# Designing a minibinder for a YCII-related domain-containing protein

The target is a bacterial YCII-related domain-containing protein.

Target sequence: MEYMLMYWETAEDEACRNDPARAGPYWAAWTAYIGALQASGCMTSGNGLQPPATATTVRIRGGQRQVQDGPFADTREHLGGYVILDVESLDQALEWAARAPCAATGGTEVRPVEPPPPGITPR

Starting binder: SKRAEELIEQGESILEYAVEQAEEVIEDDPDDPDAEEYAESILSYAVGIATDHFEQALRILRAE

Backbone model:
Amino acid sequence: MEYMLMYWETAEDEACRNDPARAGPYWAAWTAYIGALQASGCMTSGNGLQPPATATTVRIRGGQRQVQDGPFADTREHLGGYVILDVESLDQALEWAARAPCAATGGTEVRPVEPPPPGITPR
Amino acid sequence: SKRAEELIEQGESILEYAVEQAEEVIEDDPDDPDAEEYAESILSYAVGIATDHFEQALRILRAE
Repeated sequence: MEYMLMYWETAEDEACRNDPARAGPYWAAWTAYIGALQASGCMTSGNGLQPPATATTVRIRGGQRQVQDGPFADTREHLGGYVILDVESLDQALEWAARAPCAATGGTEVRPVEPPPPGITPR
Repeated sequence: SKRAEELIEQGESILEYAVEQAEEVIEDDPDDPDAEEYAESILSYAVGIATDHFEQALRILRAE
């Protein structure tokens, strides 16, 4: 069963990841966590995302394209990255969610991946 | 118990991979005074994850 884990980070987490003076412990924890996922064989894909300030939101309203700087929602935590896990159960996905560095400060959101509709071949 | 065996194997693989990560960090920048500290932090975090796997395996075995 596939689950998306979305890693939501605080403003303090974001400040640490891009500050040379504070980035060491931050990236060491993430390097070890992602390494553990790779070593377990459960991770099928995943990426870190650049900061929310680099995001762009596009909408169509009245047939017109609206382009706005920033992420879709103005939230307290921001999406910092994601993985797709192939595990035996939701409980296994929650165990991995709890191990993430962001679980202690922000949060890890776990959502089952939707099966493809008829006529779509999974990639 | 198959789940307990899987947890033990995952914990072992996590430790082996963490050693490789730490060795690579040192080899990539052997003159950096912070490289050893960074490698140690990687190992410390990975040990925590592997320990959690082993403790879960033990709980399953004790429940039998």

All structures and binding outcomes here are computed predictions, with no experiment behind them.

1. The starting binder is our first template. Its I14 rests on target A36, and its I42 on target A28, T31 and A32. True or false: with I to S at position 14 and I to A at position 42, predicted binding weakens? True, and by a lot. No reliable complex emerges, perhaps because the shorter side chains leave gaps over the target's small residues.

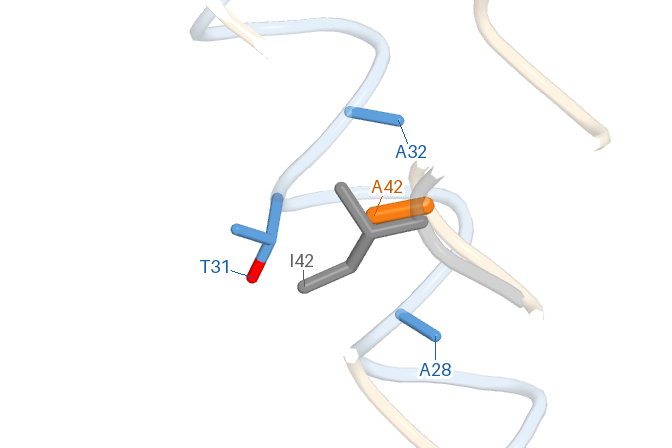
I to A at position 42, overlaid on the template's pose, with the old side chain gray, the new one orange and target A28, T31 and A32 blue. These views use one predicted model apiece and draw its polar contacts as dashes; the text goes by what most predictions agree on, which may be fewer bonds.

2. Binder Y17, in helix 1, covers target G35 and A39 and hydrogen-bonds to Q38; binder H53, in helix 2, touches target W96. Do Y to V at position 17 and H to F at position 53 cost any predicted binding? No, it improves, and this mutant becomes the template. V17 still covers G35 and A39, while F53 reaches target W96 and R99. Better packing may outweigh the lost hydrogen bond and a few lost helix 1 contacts, though neither substitution can take sole credit.

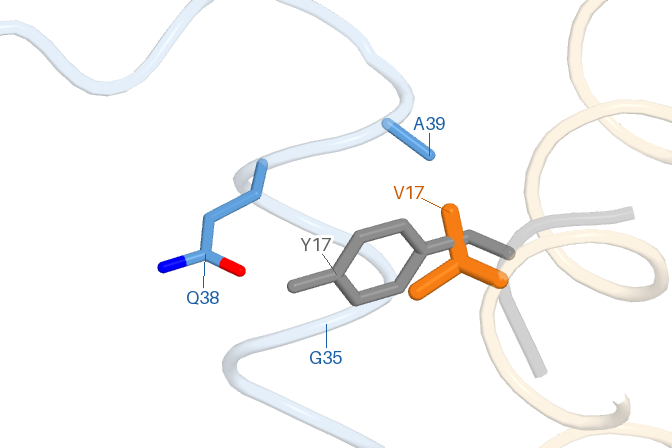
Y to V at position 17, beside target G35, Q38 and A39.

3. Binder I14 still meets target A36, and I42 meets target A28 and T31. Would you keep or drop a mutant with I to W at position 14 and I to Y at position 42? Drop it; predicted binding suffers badly. The binder finds no convincing placement, suggesting too little room for one or both rings.

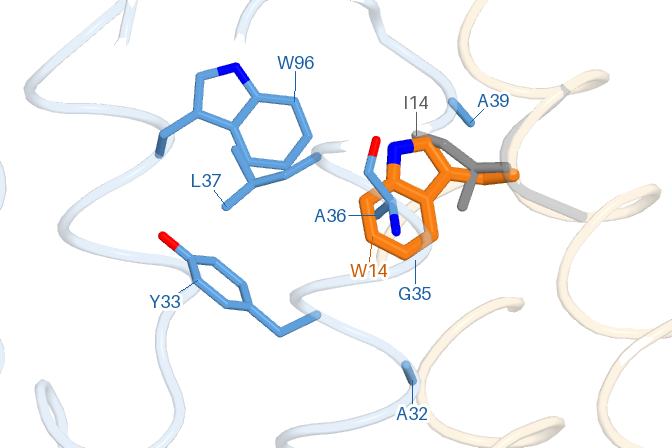
I to W at position 14, overlaid on the template's pose near target Y33, A36 and W96.

4. Binder Y38 lies against target G24, W27 and A28 and hydrogen-bonds to T31. Binder Y45 touches target A29, A32 and P101 and hydrogen-bonds to R99's backbone. Gain, loss or no change from Y to V at position 38 and Y to Q at position 45? A large predicted loss. The bound arrangement becomes uncertain, plausibly because at least one ring anchors helix 2.

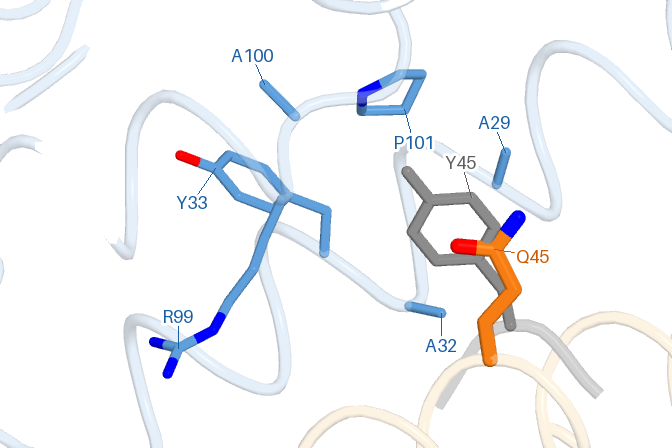
Y to Q at position 45, near target A29, A32, R99 and P101.

5. Binder S13 grazes target A39, while binder S44 makes no lasting contact. True or false: with S to A at position 13 and S to E at position 44, predicted binding falls below the template's? False; it improves, and both substitutions carry forward. The contacts are unchanged and don't explain why. Both new residues favor helices more than serine does, which may steady the binder.

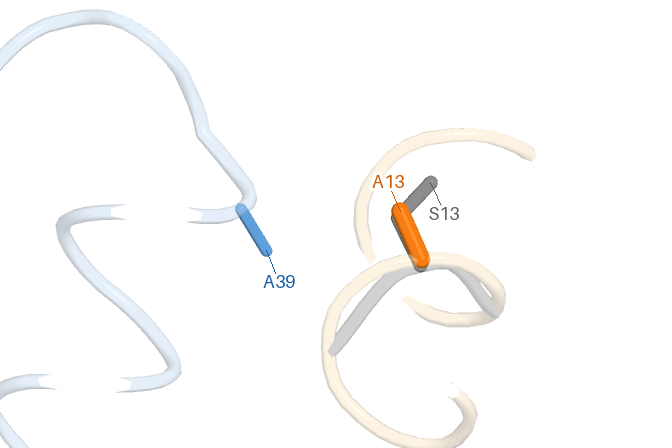
S to A at position 13, beside target A39.

6. Binder S41 brushes target A28, and F53 leans on target W96 and R99. Do S to G at position 41 and F to D at position 53 cost us anything? No, modelled binding gains, making this the template. G41 hardly engages A28, D53 forms a salt bridge with R99, and binder Q10 regains contact with target S40. The charge pairing is a plausible but unisolated cause, and the gain comes despite binder E6 nearing the like-charged target E88.

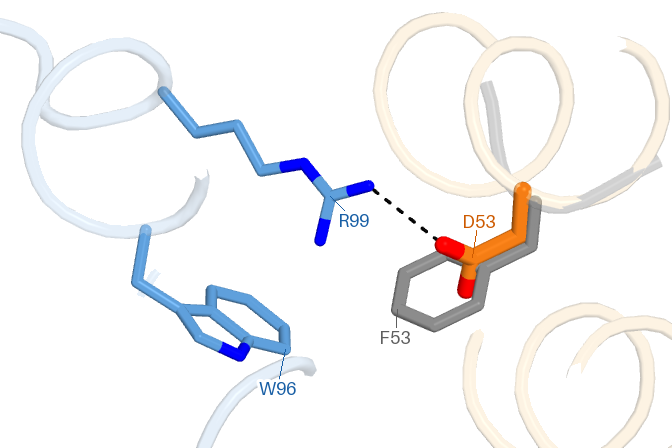
F to D at position 53, with target W96 and R99.

7. Binder R3 just reaches target Q92, and Y38 spans target G24, W27, A28 and T31. Would you keep or drop R to K at position 3 with Y to L at position 38? Either way; predicted binding hardly shifts, so the template stays. K3 remains marginal and L38 touches only A28, suggesting that the tyrosine's other contacts are dispensable.

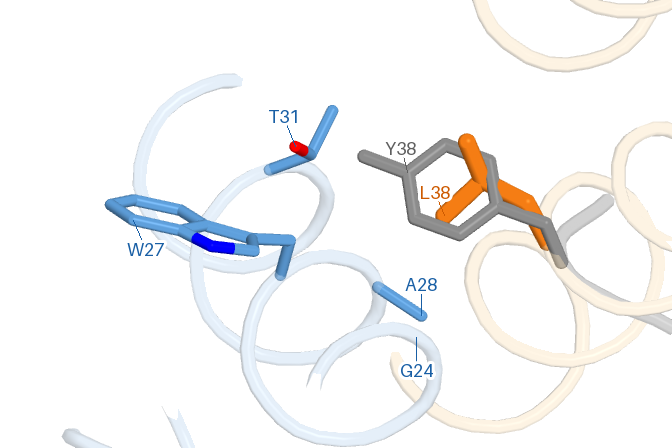
Y to L at position 38, with target G24, W27, A28 and T31.

8. Binder Q10 sits against target S40, and D52 skims target R99. Gain, loss or no change from Q to M at position 10 and D to W at position 52? A steep loss in computed binding. M10 retains S40, W52 only grazes target E95 and R99, and binder I49 loses target Y33 and A36. Disturbed central packing may be responsible, as may removing a negative charge near R99.

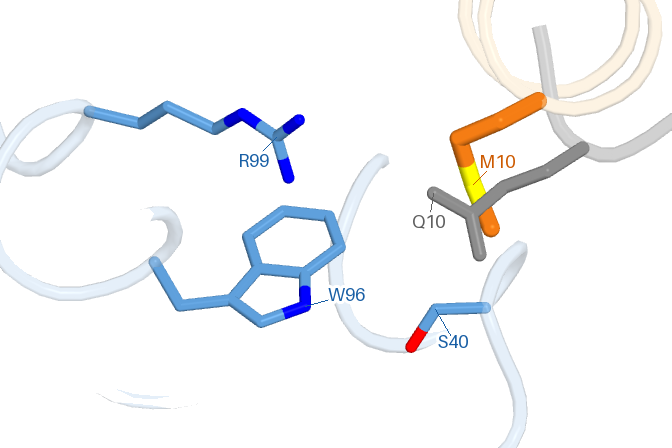
Q to M at position 10, with target S40, W96 and R99.

9. Binder A46 lightly touches target A32, while I49 nestles among target Y33, A36, W96 and R99. True or false: with A to L at position 46 and I to H at position 49, the binder is predicted to bind less well? True, it does worse. L46 meets A32 and A36, and H49 gains a backbone hydrogen bond with R99 but loses W96. Binder V17 and Q21 leave target A39 and T31, respectively, so added bulk may be lifting helix 1.

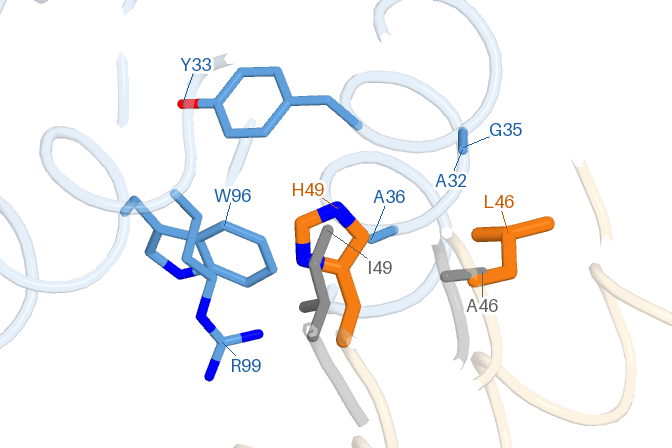
A to L at position 46 and I to H at position 49, near target A32, Y33, A36, W96 and R99.

10. Binder D53 pairs with target R99, and Q56 hydrogen-bonds to target E95. Is there a cost to D to W at position 53 with Q to H at position 56? Yes, much predicted binding is lost, and no dependable complex remains. Since phenylalanine was accommodated at 53, tryptophan's bulk or the change at 56 may matter alongside the missing salt bridge.

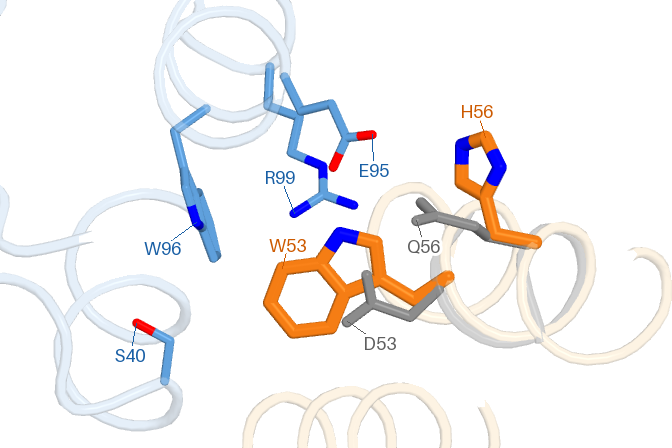
D to W at position 53 and Q to H at position 56, overlaid on the template's pose near target E95, W96 and R99.

11. Binder Q21 touches target T31 and hydrogen-bonds to its backbone; binder Y38 contacts target G24, W27, A28 and T31. Would you keep or drop Q to N at position 21 with Y to V at position 38? Either would do; expected binding holds, and the template stands. N21 touches T31 and V38 touches G24 and A28, without either hydrogen bond to T31. Valine's acceptance here points to losing Y45 as mutant 4's problem, though the templates differ.

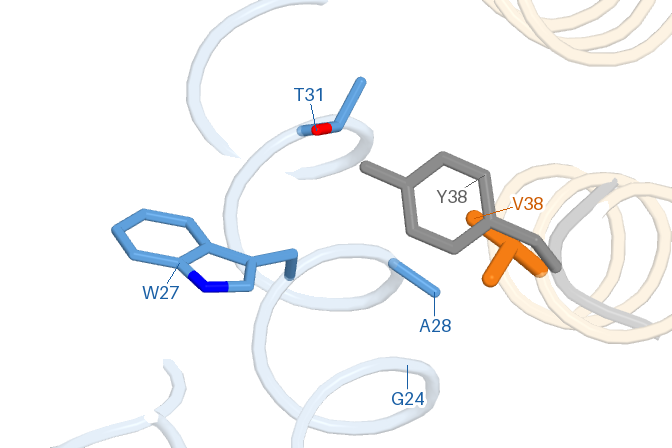
Y to V at position 38, with target G24, W27, A28 and T31.

12. Binder R3 brushes target Q92, and Y38 covers the patch around target A28. Gain, loss or no change from R to V at position 3 and Y to Q at position 38? A heavy predicted loss. The binder sits differently, with V3 on target R99 and Q38 on target R22. Polar glutamine may hold the original patch poorly, although V3 could also encourage the move.

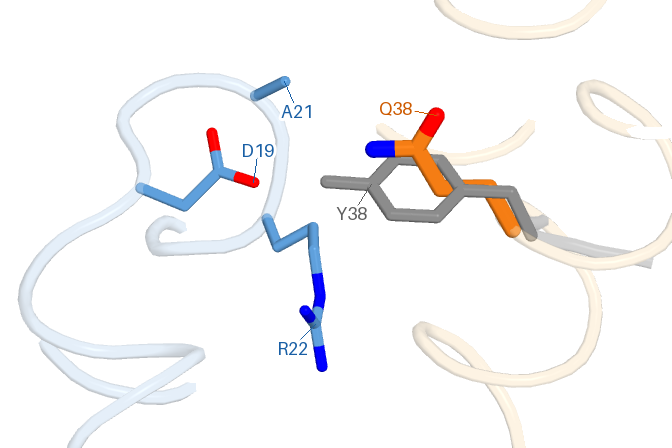
Y to Q at position 38, with the template overlaid on the new pose near target D19, A21 and R22.

13. Binder A13 scarcely reaches target A39, and Y38 offers its hydroxyl to target T31. True or false: A to E at position 13 with Y to F at position 38 weakens modelled binding? False; it is about as good, and the template is retained. E13 rests on A39, and F38 covers target G24, W27 and A28. Nonpolar contact seems to matter more at 38 than the hydrogen bond.

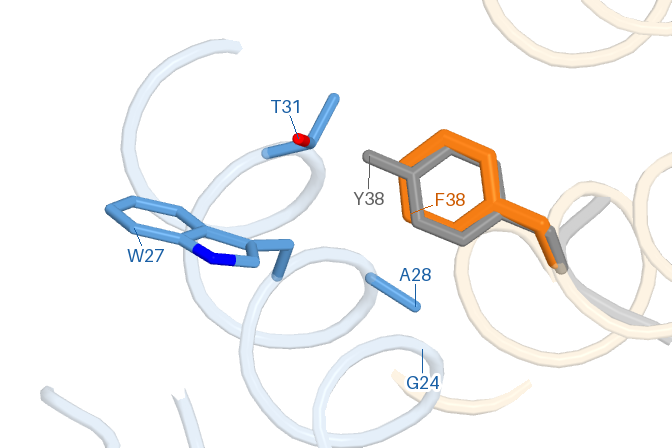
Y to F at position 38, with target G24, W27, A28 and T31.

14. Binder Q21 holds target T31, while Y45 fits against target A29, A32 and P101 and bonds to R99's backbone. Do Q to Y at position 21 and Y to W at position 45 cost anything? Yes, predicted binding drops sharply. The binder cannot be placed with confidence. Tryptophan lacks tyrosine's hydroxyl, and either enlarged side chain could crowd the target helix.

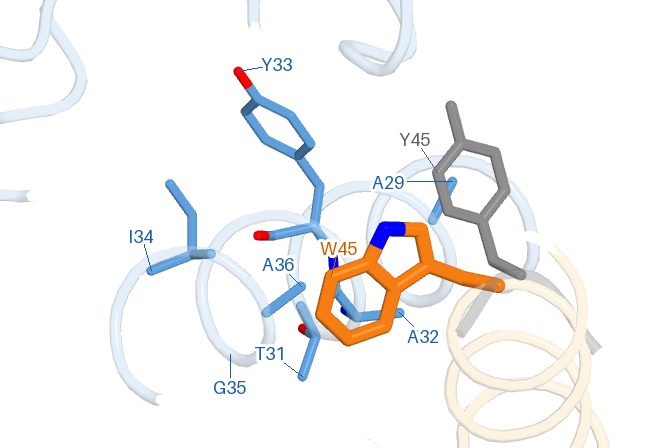
Y to W at position 45, overlaid on the template's pose near target A29, A32 and Y33.

15. Binder R3 skims target Q92, while I42 presses on target A28, T31 and A32. Would you keep or drop R to L at position 3 with I to M at position 42? Drop it; computed binding is far poorer. No trustworthy arrangement appears. Long, flexible methionine may fit less snugly than branched isoleucine, but losing the charge at position 3 could also contribute.

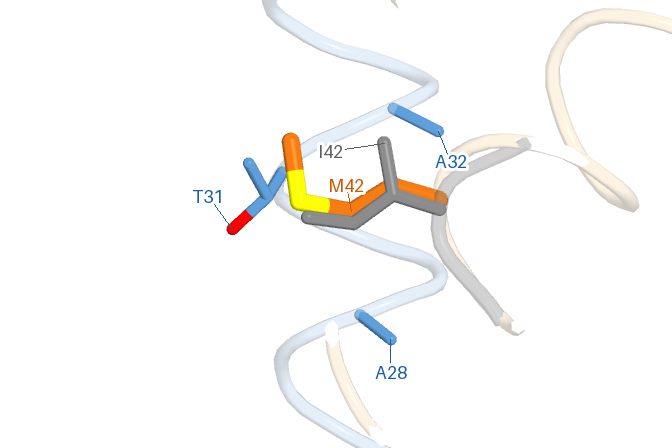
I to M at position 42, overlaid on the template's pose beside target A28, T31 and A32.

16. Binder I42 and Y45 flank target A32, one reaching target A28 and T31, the other A29, R99 and P101. Gain, loss or no change from I to Y at position 42 and Y to W at position 45? A severe predicted loss. There is no credible docked structure, possibly because two larger side chains a turn apart hold the helices away from each other.

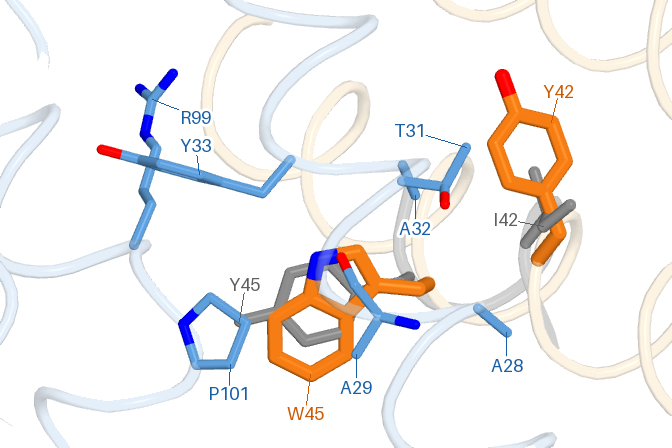
I to Y at position 42 and Y to W at position 45, near target A28, A32, R99 and P101.

The best design is mutant 6, predicted to bind far better than the start and to form a well-defined interface. It carries S to A at position 13, Y to V at position 17, S to G at position 41, S to E at position 44 and H to D at position 53.

Final binder: SKRAEELIEQGEAILEVAVEQAEEVIEDDPDDPDAEEYAEGILEYAVGIATDDFEQALRILRAE

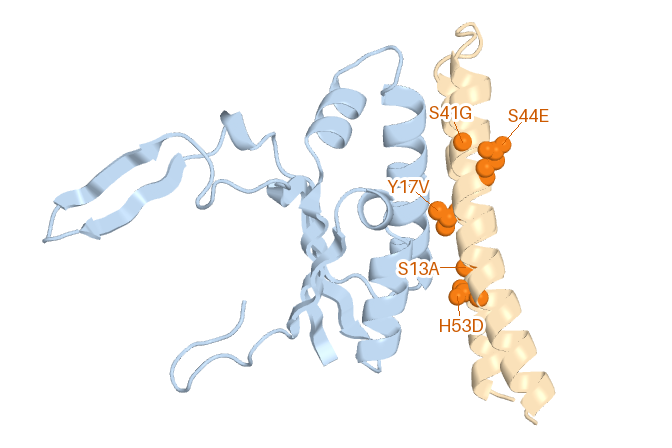
The final complex, with the target pale blue, the binder pale orange and side chains that differ from the start as orange spheres.

What does this target want from a binder? The predictions favor close nonpolar packing along its alanine-rich helix, supplied by binder I14, I42, Y45 and I49, with valine sufficient at 17. Tyrosine at 45 also reaches the backbone of target R99. At the edge, they favor an acidic residue at binder position 53 facing R99, with glutamine at 56 beside target E95. Binder position 38 accepts Y, F, L or V, all offering nonpolar surface, and helix-friendly residues at 13 and 44 may help.

The predictions disfavor mutants that replace the isoleucines at 14, 42 or 49, replace Y45, put glutamine at 38, or add tryptophan at 52 or 53. Because the substitutions all come in pairs, these single-position preferences remain inferences.